A protein surface that mixes exposed hydrocarbon, charged side chains and the polar backbone of a strand poses a problem for any binder, which must cover the oily groups without leaving buried polar ones unpaired. The site considered here, on a peptidase S24/S26A/S26B/S26C domain-containing protein from Candidatus Curtissbacteria, was of this kind, and the binder was a nanobody. All structures and binding outcomes were predicted by computation, and none came from an experiment.

Target sequence: MRLLPFSRFIVHEHSMIPAYKPGDHVLTFNWSLPRVGDVVVFMQQGKSFIKRIEKVENGEVFISGDNKKESAKFSPIDQKDIIGKVIFRY

Starting nanobody: QLQLVESGGGLVQAGGSLRLSCTASGSADIMGWFRQGPGKEREFVASILTIIGLTYYVDSVKGRFTISRDNAKNTLYLQMNSLKSEDTAVYYCAAEPFRDPDDYLHWGKGTRVTVSS

Structure prediction before any mutation:
Amino acid sequence: MRLLPFSRFIVHEHSMIPAYKPGDHVLTFNWSLPRVGDVVVFMQQGKSFIKRIEKVENGEVFISGDNKKESAKFSPIDQKDIIGKVIFRY
Amino acid sequence: QLQLVESGGGLVQAGGSLRLSCTASGSADIMGWFRQGPGKEREFVASILTIIGLTYYVDSVKGRFTISRDNAKNTLYLQMNSLKSEDTAVYYCAAEPFRDPDDYLHWGKGTRVTVSS
Repeated sequence: MRLLPFSRFIVHEHSMIPAYKPGDHVLTFNWSLPRVGDVVVFMQQGKSFIKRIEKVENGEVFISGDNKKESAKFSPIDQKDIIGKVIFRY
Repeated sequence: QLQLVESGGGLVQAGGSLRLSCTASGSADIMGWFRQGPGKEREFVASILTIIGLTYYVDSVKGRFTISRDNAKNTLYLQMNSLKSEDTAVYYCAAEPFRDPDDYLHWGKGTRVTVSS
């Protein structure tokens, strides 16, 4: 869990078009449990990603991009790697 | 490098009020207050998203403490009302820099608040 309840990120990837496009700023709330349908920012190998939660099962969080033309396949992620739930875009 | 300087701490009687200030040397979108009581770990108190003014408080201070920001002075405030002995602590200002992702907080050196019975 992050020390502050909020964070800000800049979208650099195309996986969440049309809802989130490169250059968008997103604000996260970091102190909630993951829920199906949430858009989250998570960390892997020092890099941040933005994806939608499709399923939560046995402590694993299954994610996907909204943009079906540019989808990266991700293994399920650990809940601890989630930074926060996106609550605002601008 | 972002610098944070707290002030406004002191000795206050239970039921009293005190306003803490934190002056930042630069901009930060996310700022907050933490505190560390005697023999306790540092704990979250309150935070603000400065762009949209969204706030979040630990339950034990809701209704008594108000976090706010004066953008013209680049200063974060914590108005503390109805103070209790359990509020005795060193209070620290914290800020998240603009980097993405941000795993590192900047901290002030703290200001001491003592609430007497």

Residues were numbered sequentially along each chain, not by an antibody scheme. In the starting model, nanobody residues including Ile30, Phe34, Phe44, Tyr56 and Leu105 covered the target's hydrophobic stretch from Leu3 to Phe6, while the nanobody's Asp29, Glu96 and Asp103 formed salt bridges with target arginines. Each design was made from, and compared with, the best one so far, called the template.

The model suggested that Asp100Ile left affinity about where it was. The aspartate had rested against target Phe9, whereas isoleucine found no lasting partner. New contacts from the binder's Asp102 to target Arg2 and Leu3 may have offset the loss. The starting nanobody remained the template.

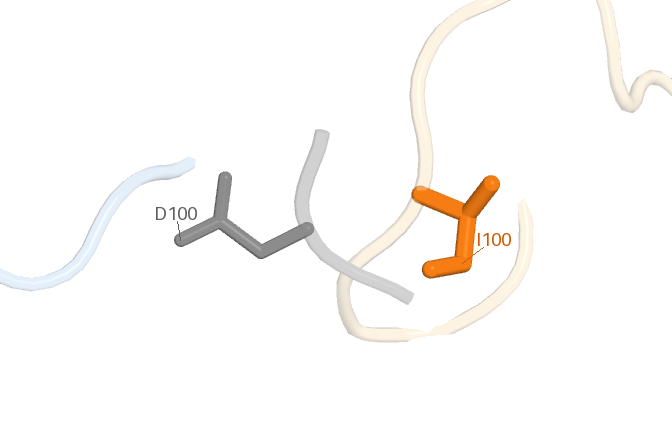
Asp100Ile is shown with the old binder laid onto the new pose, the old side chain gray and the new one orange; target residues, blue in close-ups, were too distant to draw here. Throughout, dashed lines are the polar contacts of just the one model drawn; the text follows the consensus of the predictions, so the two can differ.

For the Leu54Asn variant, predicted affinity fell. Leucine had packed against target Phe6, but asparagine only grazed that ring and target Ile87. A polar amide was probably a poor substitute for hydrocarbon beside these nonpolar groups.

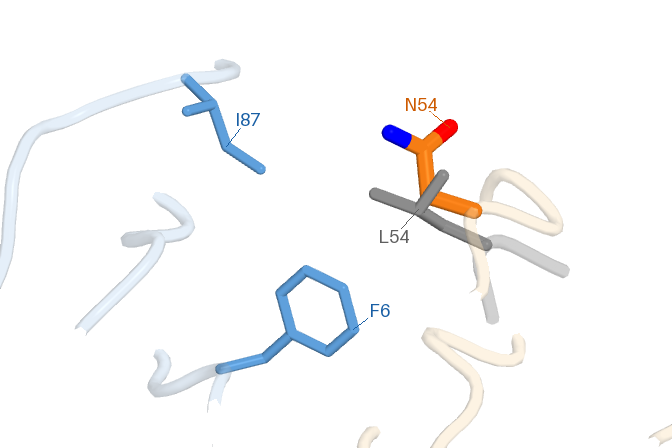
Leu54Asn is shown with target Phe6 and Ile87.

Pro101Phe appeared to have little effect on modelled binding. Phenylalanine lay against target Met43 as proline had, so the larger ring brought no evident advantage.

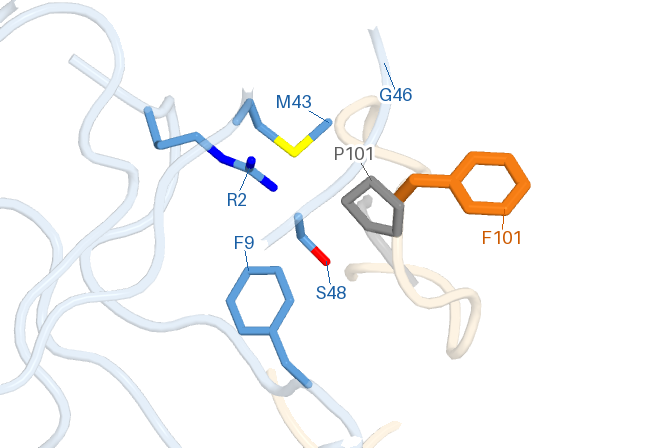
Pro101Phe is shown with target Arg2, Phe9, Met43, Gly46 and Ser48.

Grafting Asp102Pro onto the template improved its predicted grip. The aspartate had made a backbone hydrogen bond to target Arg2, while proline settled against target Phe9. Elsewhere, the binder's Ile30 reached target Arg8, its Phe44 reached target Leu4, and its Glu96 gained a hydrogen bond to the backbone of target Arg8. Proline offers a nonpolar face and restricts the backbone, and either property could have helped seat the loop. This design became the template.

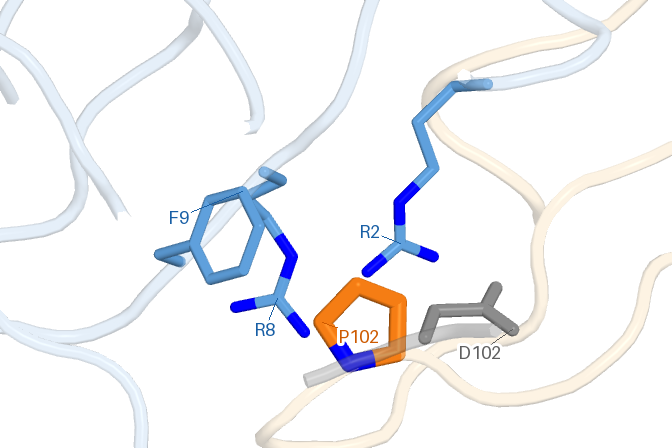
Asp102Pro is shown with target Arg2, Arg8 and Phe9.

The Ile51Gln variant, modelled with the target, was seemingly a weaker binder. Both side chains lay against target Tyr90, but hydrogen bonds were lost from the binder's Asp29 to that tyrosine and from its Glu96 to the backbone of target Arg8. Replacing a branched hydrocarbon with a flexible amide may have unsettled the surrounding interface.

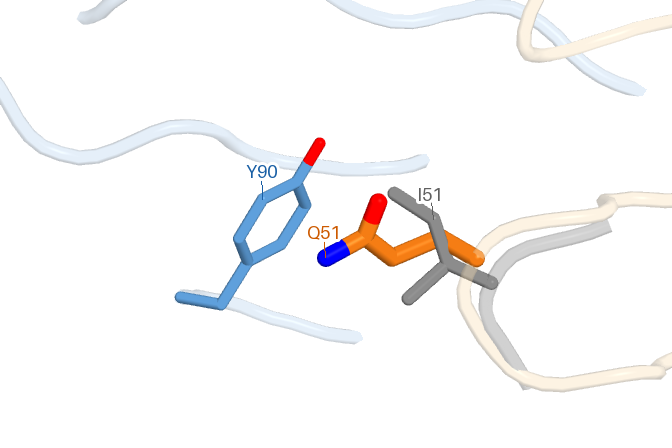
Ile51Gln is shown with target Tyr90.

Thr55Leu yielded a binder expected to hold the target about as firmly as the template did. Threonine had only brushed target Phe6, and leucine made no persistent contact, which suggested a position at the margin of the site.

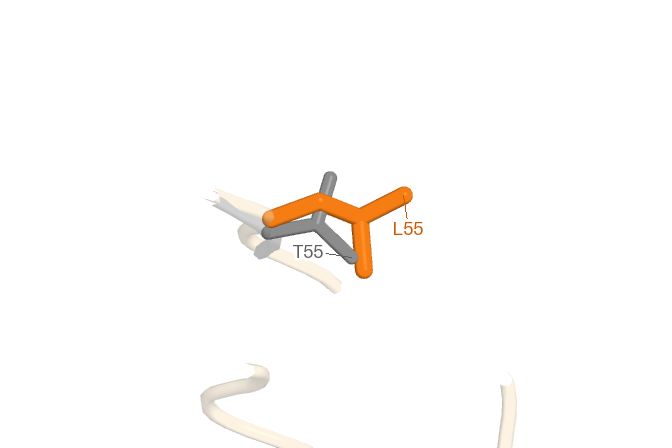
Thr55Leu is shown, with no target residue near enough to draw.

The model suggested that Glu96Arg lowered affinity. Glutamate had nestled against target Ser7 and made hydrogen bonds to it and to the backbone of target Arg8. Arginine merely skimmed target Phe6 and Ser7. Its side chain cannot accept hydrogen bonds as a carboxylate does, and its positive charge may also have been unwelcome near the target's arginines.

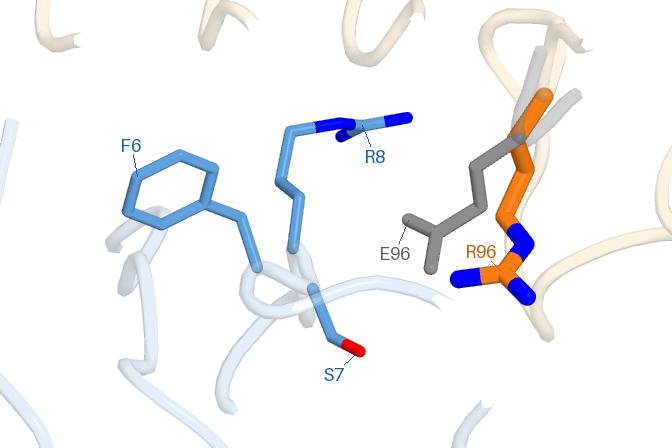
Glu96Arg is shown with target Phe6, Ser7 and Arg8.

For the Asp29Val variant, computed affinity rose. Aspartate had formed a salt bridge with target Arg8 and a hydrogen bond with target Tyr90. Valine instead packed against that arginine, as the binder's Phe98 now did too. Arginine has a hydrocarbon stem as well as a charged tip, and covering it may have been worth more than an ion pair that had to compete with water. Val29 joined Pro102 in the template.

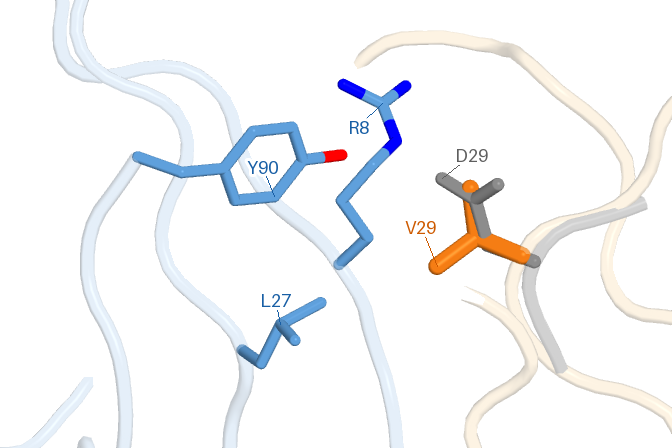
Asp29Val is shown with target Arg8, Leu27 and Tyr90.

Ile30Phe appeared to impair predicted binding severely. Isoleucine had fitted against target Leu4, Phe6, Ser7 and Arg8, of which phenylalanine kept only Phe6. The binder's Phe44 also parted from target Leu4, and its Ser47 from target Pro5 and Phe6. The ring was probably too large for the space and propped the surfaces apart.

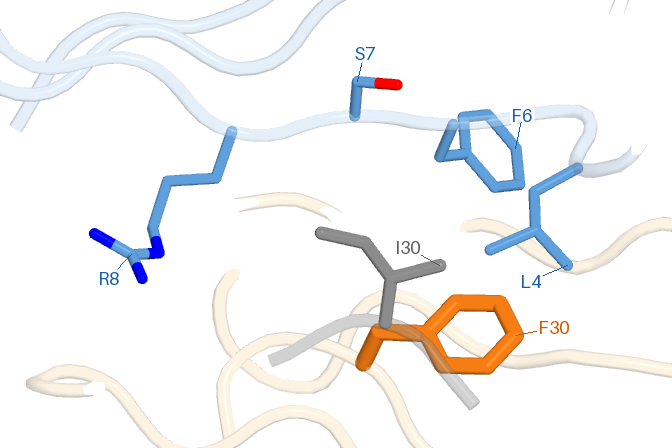
Ile30Phe is shown with target Leu4, Phe6, Ser7 and Arg8.

Introducing Thr55Trp left the template's modelled grip essentially unchanged. Despite its size, tryptophan made only the same glancing contact with target Phe6 as threonine.

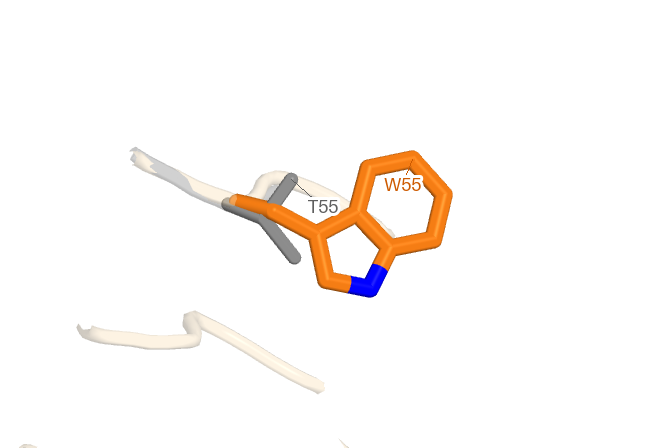
Thr55Trp is shown, with no target residue near enough to draw.

The Ile30Val variant, modelled in the complex, was seemingly a stronger binder. Valine gave up isoleucine's contact with target Arg8 but kept target Leu4, Phe6 and Ser7, and the binder's Ile52 regained contact with target Leu27. Together with the phenylalanine result, this suggested a tight space in which a slightly smaller branched residue let the surfaces settle. Val30 was carried forward in the template.

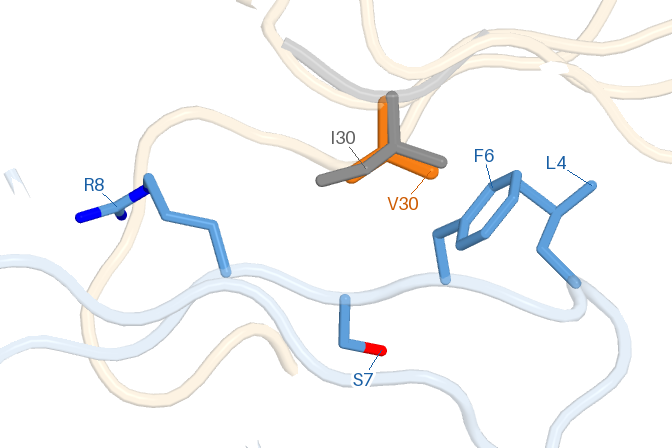
Ile30Val is shown with target Leu4, Phe6, Ser7 and Arg8.

Thr55Val yielded a binder predicted to grip about as firmly as the template. Exchanging the hydroxyl for a methyl group left the contact with target Phe6 as faint as before.

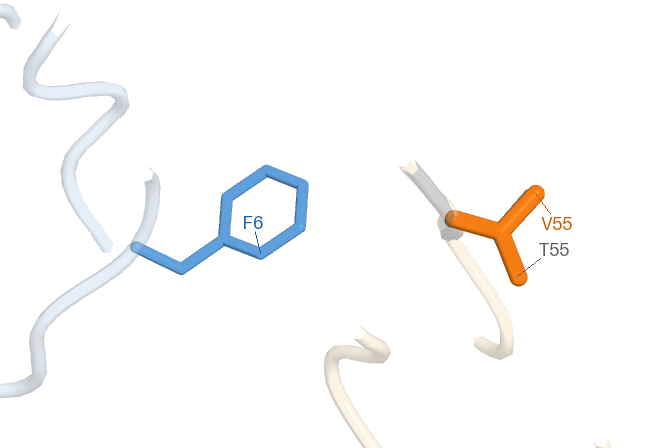
Thr55Val is shown with target Phe6.

According to the model, Leu105Ile left affinity much as it was. Either isomer covered target Leu3 and Leu4, and the loss of contact between the binder's Phe44 and target Leu4 carried no clear cost.

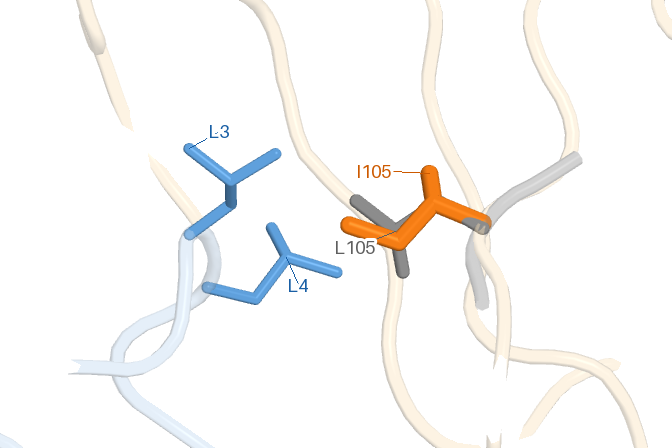
Leu105Ile is shown with target Leu3 and Leu4.

For the Leu54Met variant, predicted affinity stayed level. Methionine preserved leucine's packing against target Phe6 and extended to target Ile87. Set beside the asparagine result, this implied that nonpolar contact with the ring mattered more than extra reach.

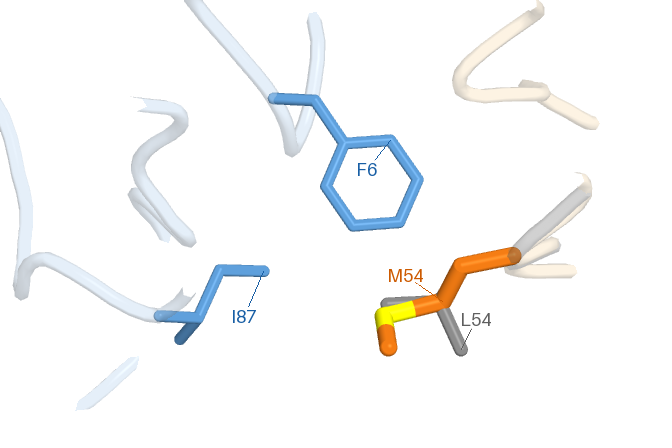
Leu54Met is shown with target Phe6 and Ile87.

Leu49Val appeared to make no appreciable difference to computed binding. Valine, although shorter, still reached leucine's partners, target Phe6 and Leu27.

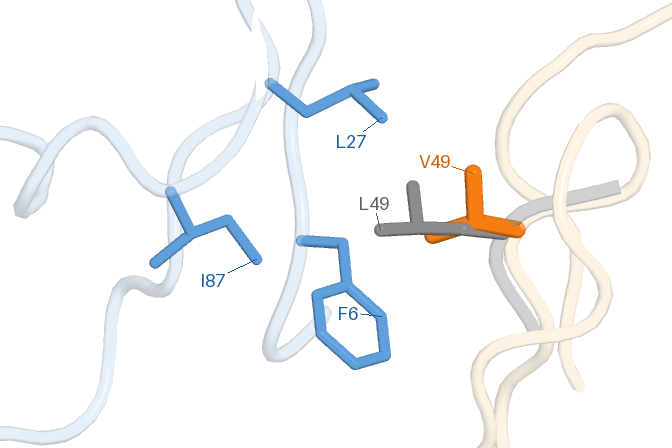
Leu49Val is shown with target Phe6, Leu27 and Ile87.

Grafting Asp100Asn onto the template left its predicted grip about the same. In this template, the aspartate lay against target Ile10 and His12 and made a hydrogen bond to the histidine. Asparagine lay against target Phe9 and Ile10 and bonded to the backbone of the latter, while a backbone hydrogen bond to target Arg8 passed from the binder's Arg99 to its Phe98. One polar arrangement apparently stood in for another.

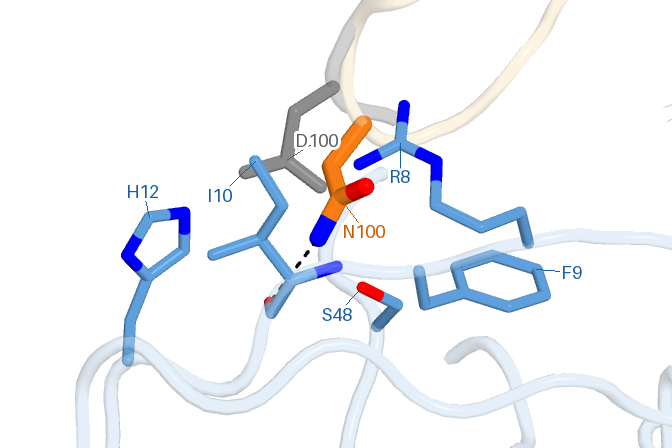
Asp100Asn is shown with target Arg8, Phe9, Ile10, His12 and Ser48.

The Glu96Gln variant was modelled as a weaker binder. Glutamine lost glutamate's hydrogen bonds to target Ser7 and the Arg8 backbone, keeping only light contact there. The binder's Asp100 also ceased to pack against target His12, and its Pro101 against target Met43. Because glutamine nearly matches glutamate in size, the carboxylate itself was probably what anchored this loop.

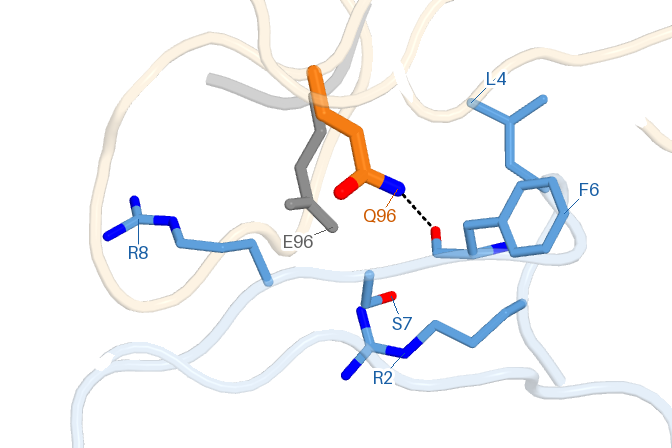
Glu96Gln is shown with target Arg2, Leu4, Phe6, Ser7 and Arg8.

Asp100Phe yielded a binder expected to grip less firmly. The ring rested on target Phe9, but aspartate's contacts with target Ile10 and His12 disappeared, as did the backbone hydrogen bond from the binder's Arg99 to target Arg8. Since asparagine had been tolerated, and isoleucine too in an earlier template, aromatic bulk was a likelier cause than loss of charge.

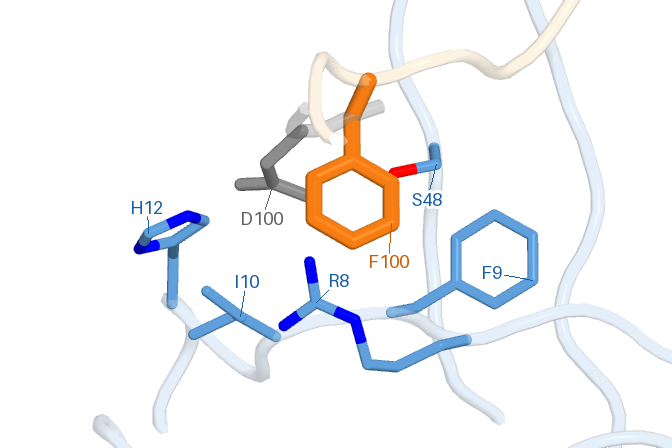
Asp100Phe is shown with target Arg8, Phe9, Ile10, His12 and Ser48.

The model suggested that Ile52Thr left affinity about where it was. Threonine retained isoleucine's contact with target Phe88 but no longer reached target Leu27. The contacts did not explain why that loss cost so little.

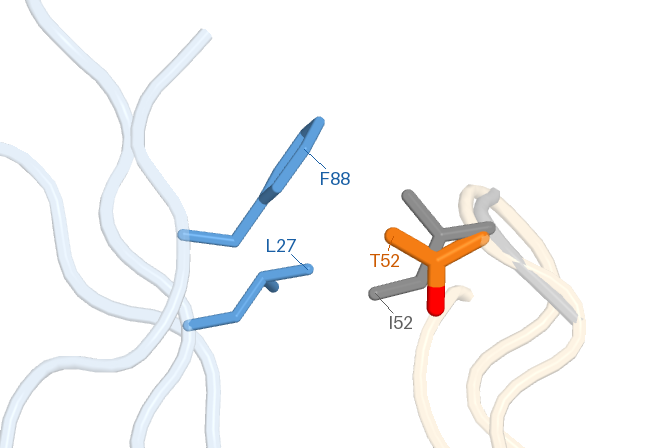
Ile52Thr is shown with target Leu27 and Phe88.

The best design overall therefore carried Asp29Val, Ile30Val and Asp102Pro. It was predicted to be a far better binder than the starting nanobody, and its interface was modelled with confidence.

Final sequence: QLQLVESGGGLVQAGGSLRLSCTASGSAVVMGWFRQGPGKEREFVASILTIIGLTYYVDSVKGRFTISRDNAKNTLYLQMNSLKSEDTAVYYCAAEPFRDPPDYLHWGKGTRVTVSS

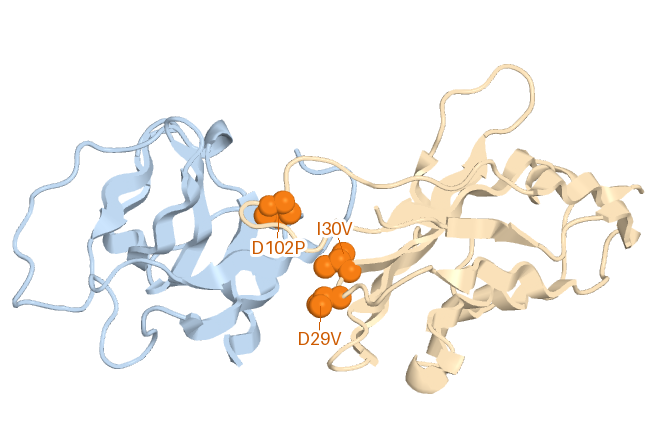
The whole final complex is shown with the target pale blue, the binder pale orange, and the side chains introduced by Asp29Val, Ile30Val and Asp102Pro as orange spheres.

The predictions favored a close nonpolar cover over the target's Leu3 to Phe6, supplied by the binder's Val30, Phe34, Phe44, Leu49, Leu54, Tyr56 and Leu105, with its small Ser47 alongside. Binder position 30 did best with a small branched side chain, and position 54 with a nonpolar one. Along the adjoining target strand, the predictions favored a carboxylate at binder position 96 for hydrogen bonds to target Ser7 and the Arg8 backbone, valine at 29 against target Arg8, and proline at 102 against target Phe9.

Binder positions 49, 52, 55, 101 and 105 accepted the mutations tried without clear gain or loss. The changes to avoid, on these predictions, were phenylalanine at 100 and especially at 30, polar amides at 51 and 54, and removal or reversal of the charge at 96.